# A nanobody for a DUF3368 domain-containing protein

Our target was a DUF3368 domain-containing protein from Chloroflexota.

Target sequence: MSRRWVLNASPVIILAKINHAWLFKKLADEVIMPQAVAEEINVGPPHDNAVSLLKKGYFQIIDEFNILPEIIAWDLGKGETAVLSYVYANPKWTAILDDGLARKCAKSFLLSVKGTLGIVLLAKKHGIIPSASDVLHGLKQVDYRIDDKVIEKALWKTVGEAWKS

Starting nanobody, numbered sequentially along its chain: QVQLVESGGGLVQVGGSLRLSCVVSGSVFSLGRVGWYRQAPGKRREMVADIYGEDITFYAGSVKGRFTISRDNAKKTSYLQMNNVKPEDTGVYYCRLDAISAYWGQGTQVTVSS

Co-folded model of the target and the binder:
Amino acid sequence: MSRRWVLNASPVIILAKINHAWLFKKLADEVIMPQAVAEEINVGPPHDNAVSLLKKGYFQIIDEFNILPEIIAWDLGKGETAVLSYVYANPKWTAILDDGLARKCAKSFLLSVKGTLGIVLLAKKHGIIPSASDVLHGLKQVDYRIDDKVIEKALWKTVGEAWKS
Amino acid sequence: QVQLVESGGGLVQVGGSLRLSCVVSGSVFSLGRVGWYRQAPGKRREMVADIYGEDITFYAGSVKGRFTISRDNAKKTSYLQMNNVKPEDTGVYYCRLDAISAYWGQGTQVTVSS
Repeated sequence: MSRRWVLNASPVIILAKINHAWLFKKLADEVIMPQAVAEEINVGPPHDNAVSLLKKGYFQIIDEFNILPEIIAWDLGKGETAVLSYVYANPKWTAILDDGLARKCAKSFLLSVKGTLGIVLLAKKHGIIPSASDVLHGLKQVDYRIDDKVIEKALWKTVGEAWKS
Repeated sequence: QVQLVESGGGLVQVGGSLRLSCVVSGSVFSLGRVGWYRQAPGKRREMVADIYGEDITFYAGSVKGRFTISRDNAKKTSYLQMNNVKPEDTGVYYCRLDAISAYWGQGTQVTVSS
């Protein structure tokens, strides 16, 4: 099955901080970013790695689709609203986002969703990276906030790696 | 401990070819970006090429079409193939690994002579 991902800002920013944004293109066959997400990323510092990748034309940007009132009602960020509106209208696509409320919104509409943790685990499962725990330690050093218990359980269950917090 | 060692530099004739190598010790090679930079005497160090993952590459305009960056993750090695070299390519070439932190090699001299 072909993987089709719509990117929100948080996974792009955090993976770019450790120079792992290439995982998106390695793991998915089609990768797109809503203009609203690109605008959110561009508010960041000029030296931000994600901003640099945008300037290089690394991501395919889209902006011609409907923003849905049903999703606006969840009072999410503009980027999250755009990502979920797109996936709602295009259900073969997966929303790539981390925010808890945005993930609850996706679940309520039965939309496909994957977060940064899931991407790292998928990369290890497919042999794209030699250690998921090393990447996750790197992310925590650049302020990726996730419960160590969640990481420990997910690493063990999916790829059989131990977690040293 | 992460160490980067460049090799393959030397004297090359204008229009000739040279292949630089950068061997990375330690477990971090596959985690990030590898870049090649160069510094001519009296000038700032400038980016020449970089590679993300296995095959996503970017080049400075001055070398586009002449230089090719690649990497072999199994050998923890990055390569810079330099073709059709020009006098302005003379300088010290450095590899850089960007993962969580930045790591630099010590550099290898490339001298282009006519």

Every structure and binding effect here, however plausible, was predicted rather than measured.

## 1. S27P, G32T and F58Y

We began with S27P and G32T in the binder's CDR1 and F58Y in CDR2. The starting design could not be docked reliably, so the old residues had no known partners. The variant's complex was predicted to be less tight. Its pose was equally uncertain, leaving no contacts to explain why.

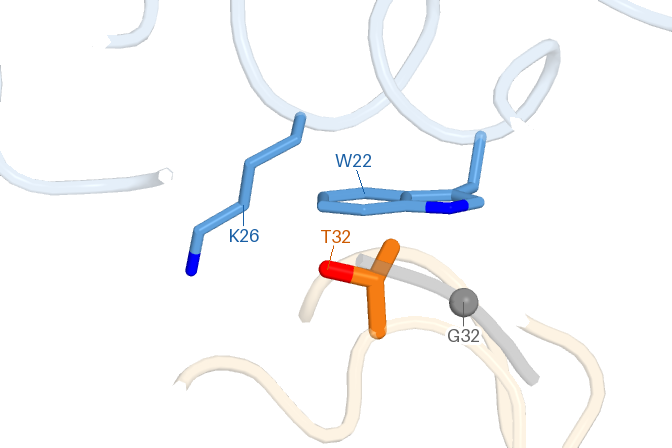
G32T near target W22 and K26, with the old binder overlaid on the new pose (old side chain gray, new orange, target residues blue). These views use one predicted model apiece and draw its polar contacts as dashes; a bond that most other predictions lack is treated as absent in the text.

## 2. L31H

L31H put a polar ring in place of a CDR1 leucine whose contacts were unknown. The variant was predicted to bind less strongly than the running best. Again, no dependable pose offered a reason.

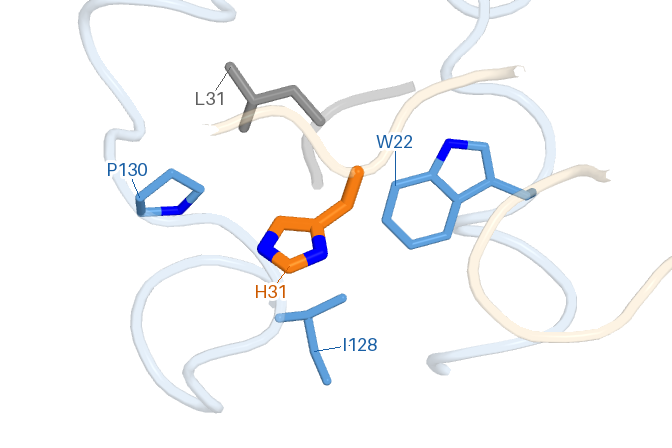
L31H near target W22, I128 and P130, with the old binder overlaid.

## 3. G53M and F58L

G53M and F58L changed CDR2 residues that had no established partners. Predicted affinity fell. The binding mode stayed unresolved, and we kept the starting design.

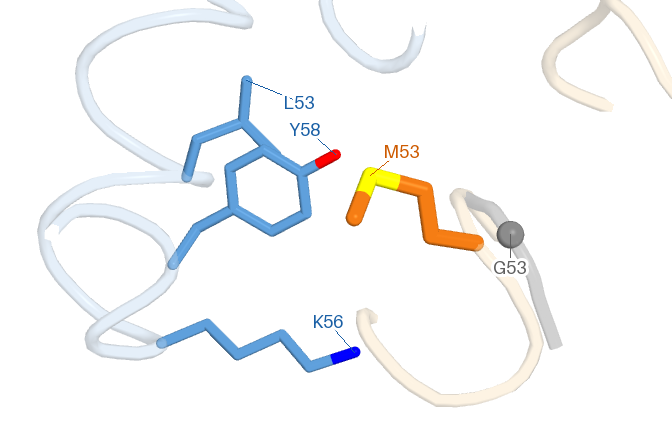
G53M near target L53, K56 and Y58, with the old binder overlaid.

## 4. A102S

A102S added a hydroxyl in CDR3, where the alanine's contacts were likewise unknown. With it installed, the binder was predicted to be superior and became the running best. A credible pose emerged, although the serine made no consistent contact that would explain the gain.

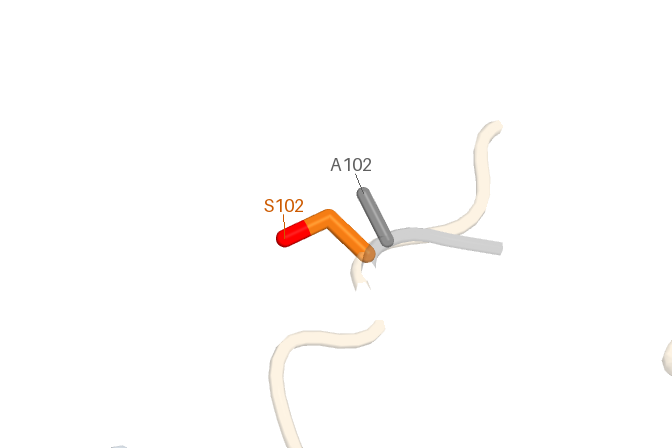
A102S, with no target residue close enough to draw.

## 5. S30F

S30F replaced a CDR1 serine that grazed target H20, W22 and P130. The modelled complex was tighter, and we carried the replacement forward.

The phenylalanine found no lasting partner. Binder Y52, however, traded its hydrogen bond to target K56 for one to the backbone of target A21, and settled against target A21 and Y58. The benefit was probably indirect.

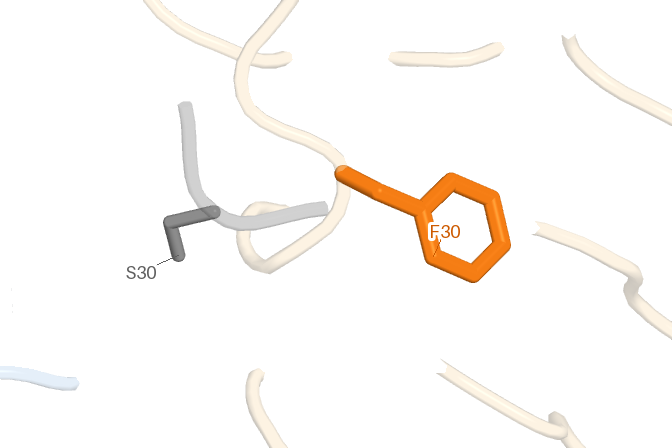
S30F, with the old binder overlaid and no target residue close enough to draw.

## 6. Y52H and I56P

Next came Y52H and I56P in CDR2. Besides its hydrogen bond, the tyrosine lay against target N19, A21, W22, L53 and Y58, while the isoleucine rested on target Y58. The variant was predicted to bind far less strongly.

The pose became unreliable. Histidine may have been too short to fill the tyrosine's place, or proline may have distorted the loop.

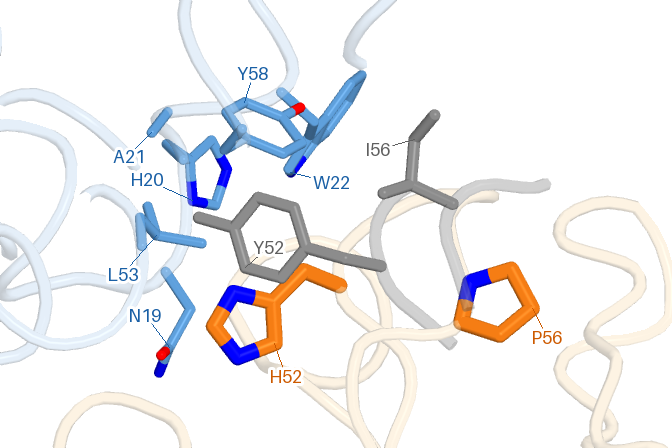
Y52H and I56P with target N19, A21, W22, L53 and Y58.

## 7. G32N

G32N added a side chain where a CDR1 glycine brushed target N19 and W22. Computed affinity dropped sharply, and no trustworthy pose remained. With these neighbors, the loop perhaps needed glycine's small size or flexibility.

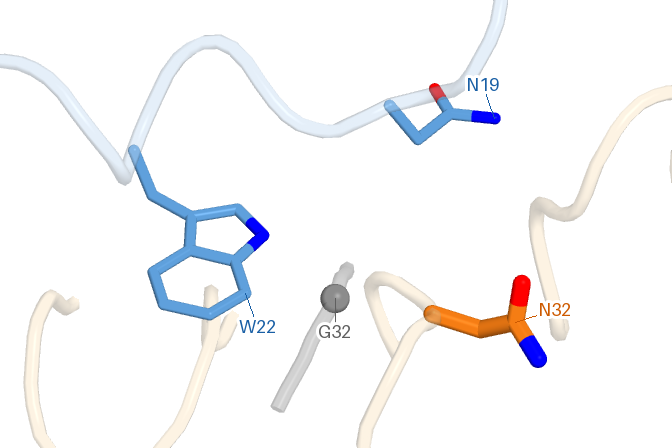
G32N beside target N19 and W22.

## 8. F30G, L31F and I56F

This variant combined F30G, L31F and I56F. Binder F30 had no regular partner, L31 leaned on target W22, and I56 on target Y58. The binder was predicted to be far superior, and all three replacements stayed.

G30 skimmed target W22, I128 and P130. F31 packed against target W22 and K26, and F56 against target K56, G57 and Y58. Broad rings plausibly covered these aromatic and lysine side chains better, though no replacement could be credited individually.

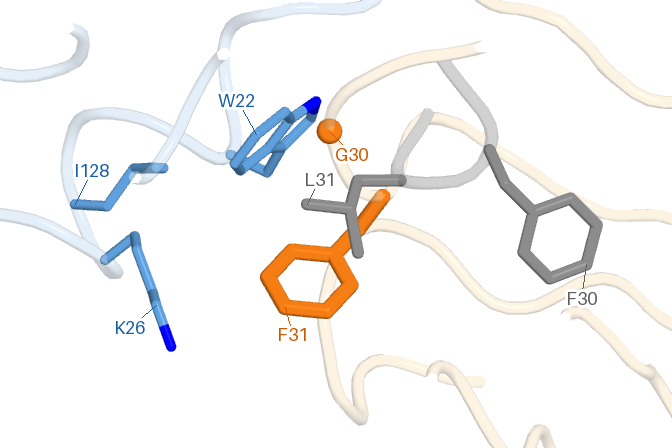
L31F and F30G with target W22, K26 and I128.

## 9. E54D

E54D shortened a CDR2 acid that formed a salt bridge with target K26. The predicted complex was about as tight as before, so the running best stood. Aspartate kept the bridge, suggesting that either length could reach the lysine.

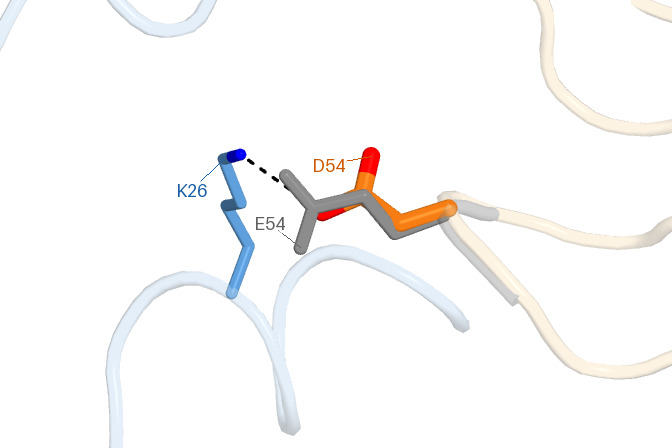
E54D with target K26.

## 10. E54D and A99P

Here E54D, at that same bridge, came with A99P in CDR3, where the alanine's backbone hydrogen-bonded to target N19. Predicted binding was much weaker.

The bridge survived, but P99 merely grazed target I18, N19 and H20. Binder D98 took over backbone bonding to target N19, while binder I100 left target D134 and V135 for I18. Since E54D alone was neutral, proline was the likely cause: its ring constrains the backbone and removes the amide hydrogen.

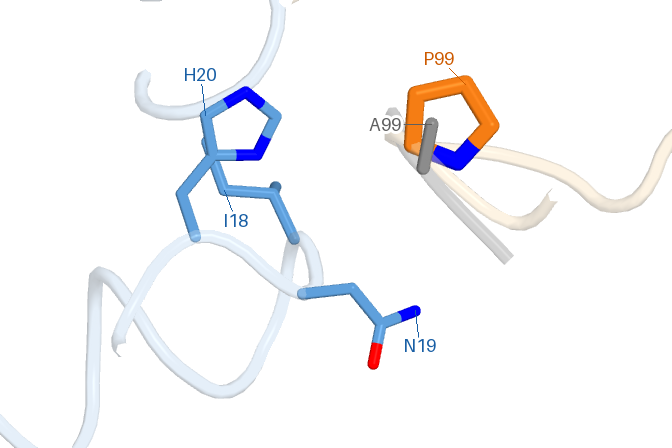
A99P with target I18, N19 and H20.

## 11. G30N, D50L and I100F

G30N, D50L and I100F came together. Binder G30 lightly touched target W22, I128 and P130, D50 formed a salt bridge with target K56, and I100 lay against target D134 and V135. Modelled affinity fell steeply.

No reliable pose survived. Leucine could not preserve the charge pair, and either of the enlarged side chains might have crowded the interface.

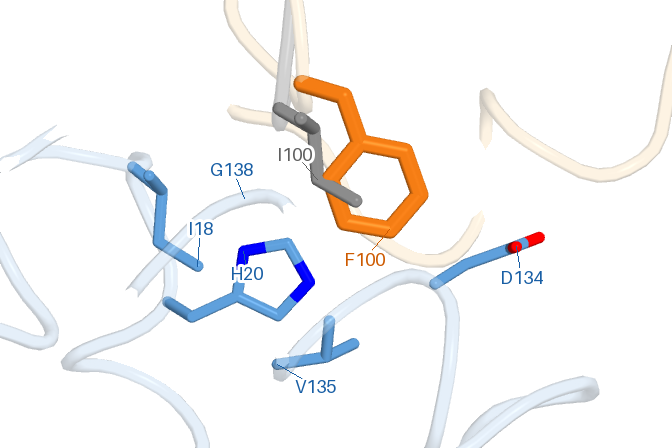
I100F near target I18, H20, D134 and V135, with the variant overlaid on the earlier pose.

## 12. F29W, G32N and F58L

We then tried F29W, G32N and F58L. Binder F29 rested on target P130, G32 brushed target N19 and W22, and F58 lay along target K56. The binder was predicted to be far inferior, with no settled pose. G32N had already done similar damage alone, so we learned little about the other two.

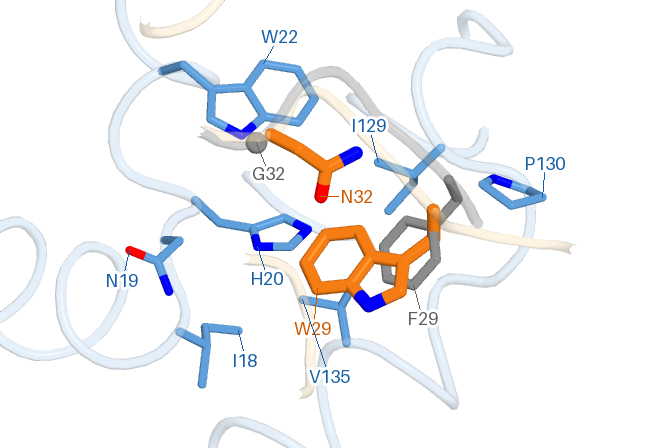
F29W and G32N near target N19, W22 and P130, with the variant overlaid on the earlier pose.

## 13. G30T and G32K

G30T and G32K replaced two CDR1 glycines, both in glancing contact with target W22. The complex was predicted to be much less tight and could not be placed with confidence. This version of the loop may have lacked room for the added side chains.

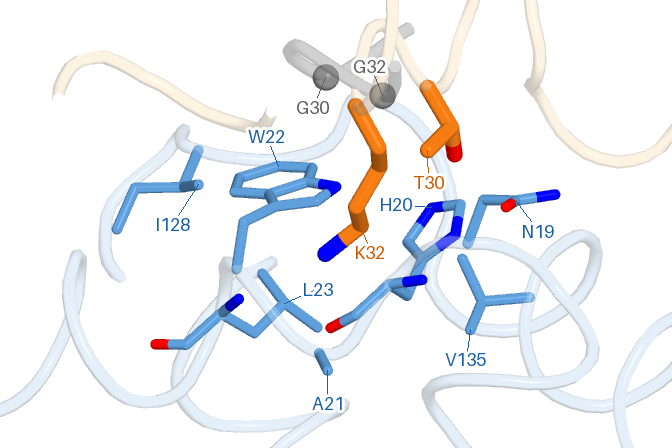
G32K and G30T near target N19, H20, W22 and I128, with the variant overlaid on the earlier pose.

## 14. V28T and E54D

V28T changed a CDR1 valine with no persistent contact, while E54D again shortened the partner of target K26. The variant was predicted to bind more strongly, and both replacements were kept.

T28 packed against and hydrogen-bonded to target D134, and made a backbone-to-backbone hydrogen bond with target S131. D54 kept its salt bridge, although binder D50 lost its own. Given E54D's neutrality alone, threonine and its hydroxyl probably supplied the gain.

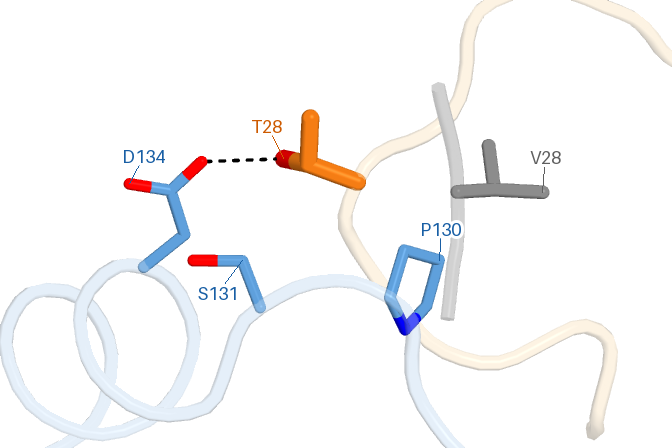
V28T with target P130, S131 and D134, with the old binder overlaid.

## 15. T28Y, G32N, R33P and T57P

This variant carried T28Y, G32N, R33P and T57P. Binder T28 engaged target S131 and D134, G32 grazed target W22, and T57 had no steady partner. Binder R33 hydrogen-bonded to target N19 but sat near the positive charge of target K56. Predicted affinity rose, and all four replacements stayed.

Y28 hydrogen-bonded to the backbone of target I128 and lay on target P130. P33 met target W22, binder F31 gained packing against target W22, K26 and I128, and P57 stayed clear. Removing the charge repulsion may have helped, though nothing isolated it. N32, brushing target H20 and W22, was now tolerated, perhaps because its neighbors had reshaped the loop.

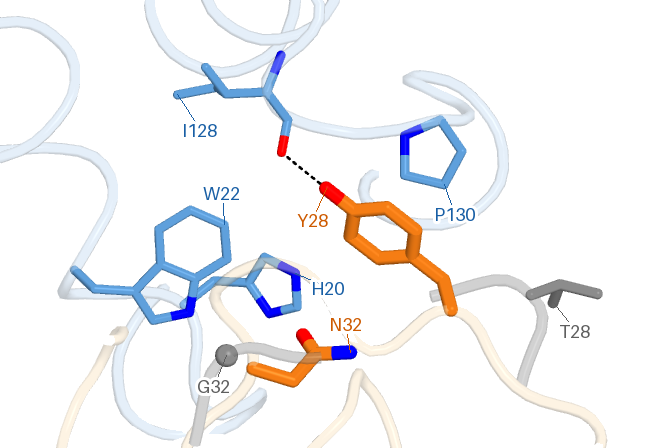
T28Y and G32N with target H20, W22, I128 and P130, with the old binder overlaid.

## 16. G53P, D54G and I100L

G53P, D54G and I100L came next. Binder G53 skimmed target W22, D54 paired with target K26, and I100 packed against target I18, D134 and V135. The binder was predicted to be far inferior.

P53 pressed on target W22, G54 lost the salt bridge, and L100 exchanged target I18 for H20. Binder Y28 and Y52 both lost their hydrogen bonds to the target backbone. These lost polar contacts probably mattered, but the replacements' effects could not be separated.

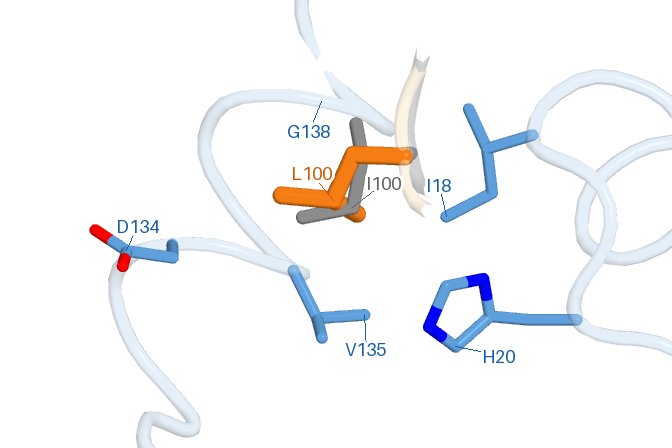
I100L with target I18, H20, D134 and V135.

## What the predictions favored

The best design was variant 15, with a confidently modelled interface and far better predicted binding than the start.

Final sequence: QVQLVESGGGLVQVGGSLRLSCVVSGSYFGFNPVGWYRQAPGKRREMVADIYGDDFPFYAGSVKGRFTISRDNAKKTSYLQMNNVKPEDTGVYYCRLDAISSYWGQGTQVTVSS

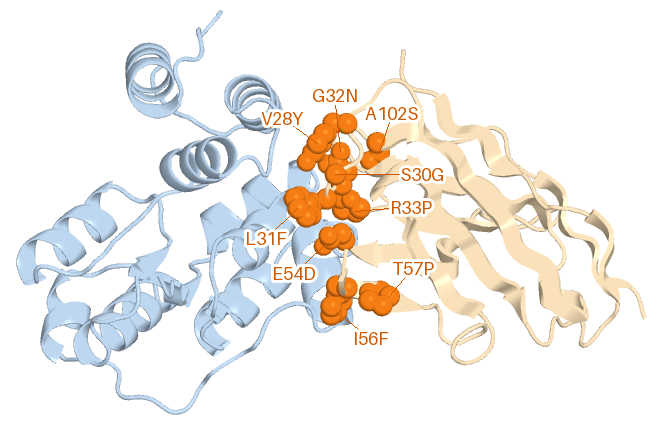
The final complex, with the target pale blue, the binder pale orange and side chains changed from the start as orange spheres.

The predictions favored aromatic side chains over the target's hydrophobic surface: binder Y52 among target A21, W22, L53 and Y58, F31 by target W22, and F56 and F58 along target K56. Hydroxyls on binder Y28 and Y52 suited the exposed backbone of target I128 and A21.

They also favored acids facing lysines, with binder D54 and D55 at target K26 and binder D50 at target K56. In CDR3, binder S102 and the backbone of A99 hydrogen-bonded to target N19, while aliphatic I100 covered target I18, D134 and V135.

They argued against proline at binder position 99 and against replacing binder G32 without changing its neighbors. More tentatively, they disfavored shrinking binder Y52, removing the acids, or placing positive charge near target K56.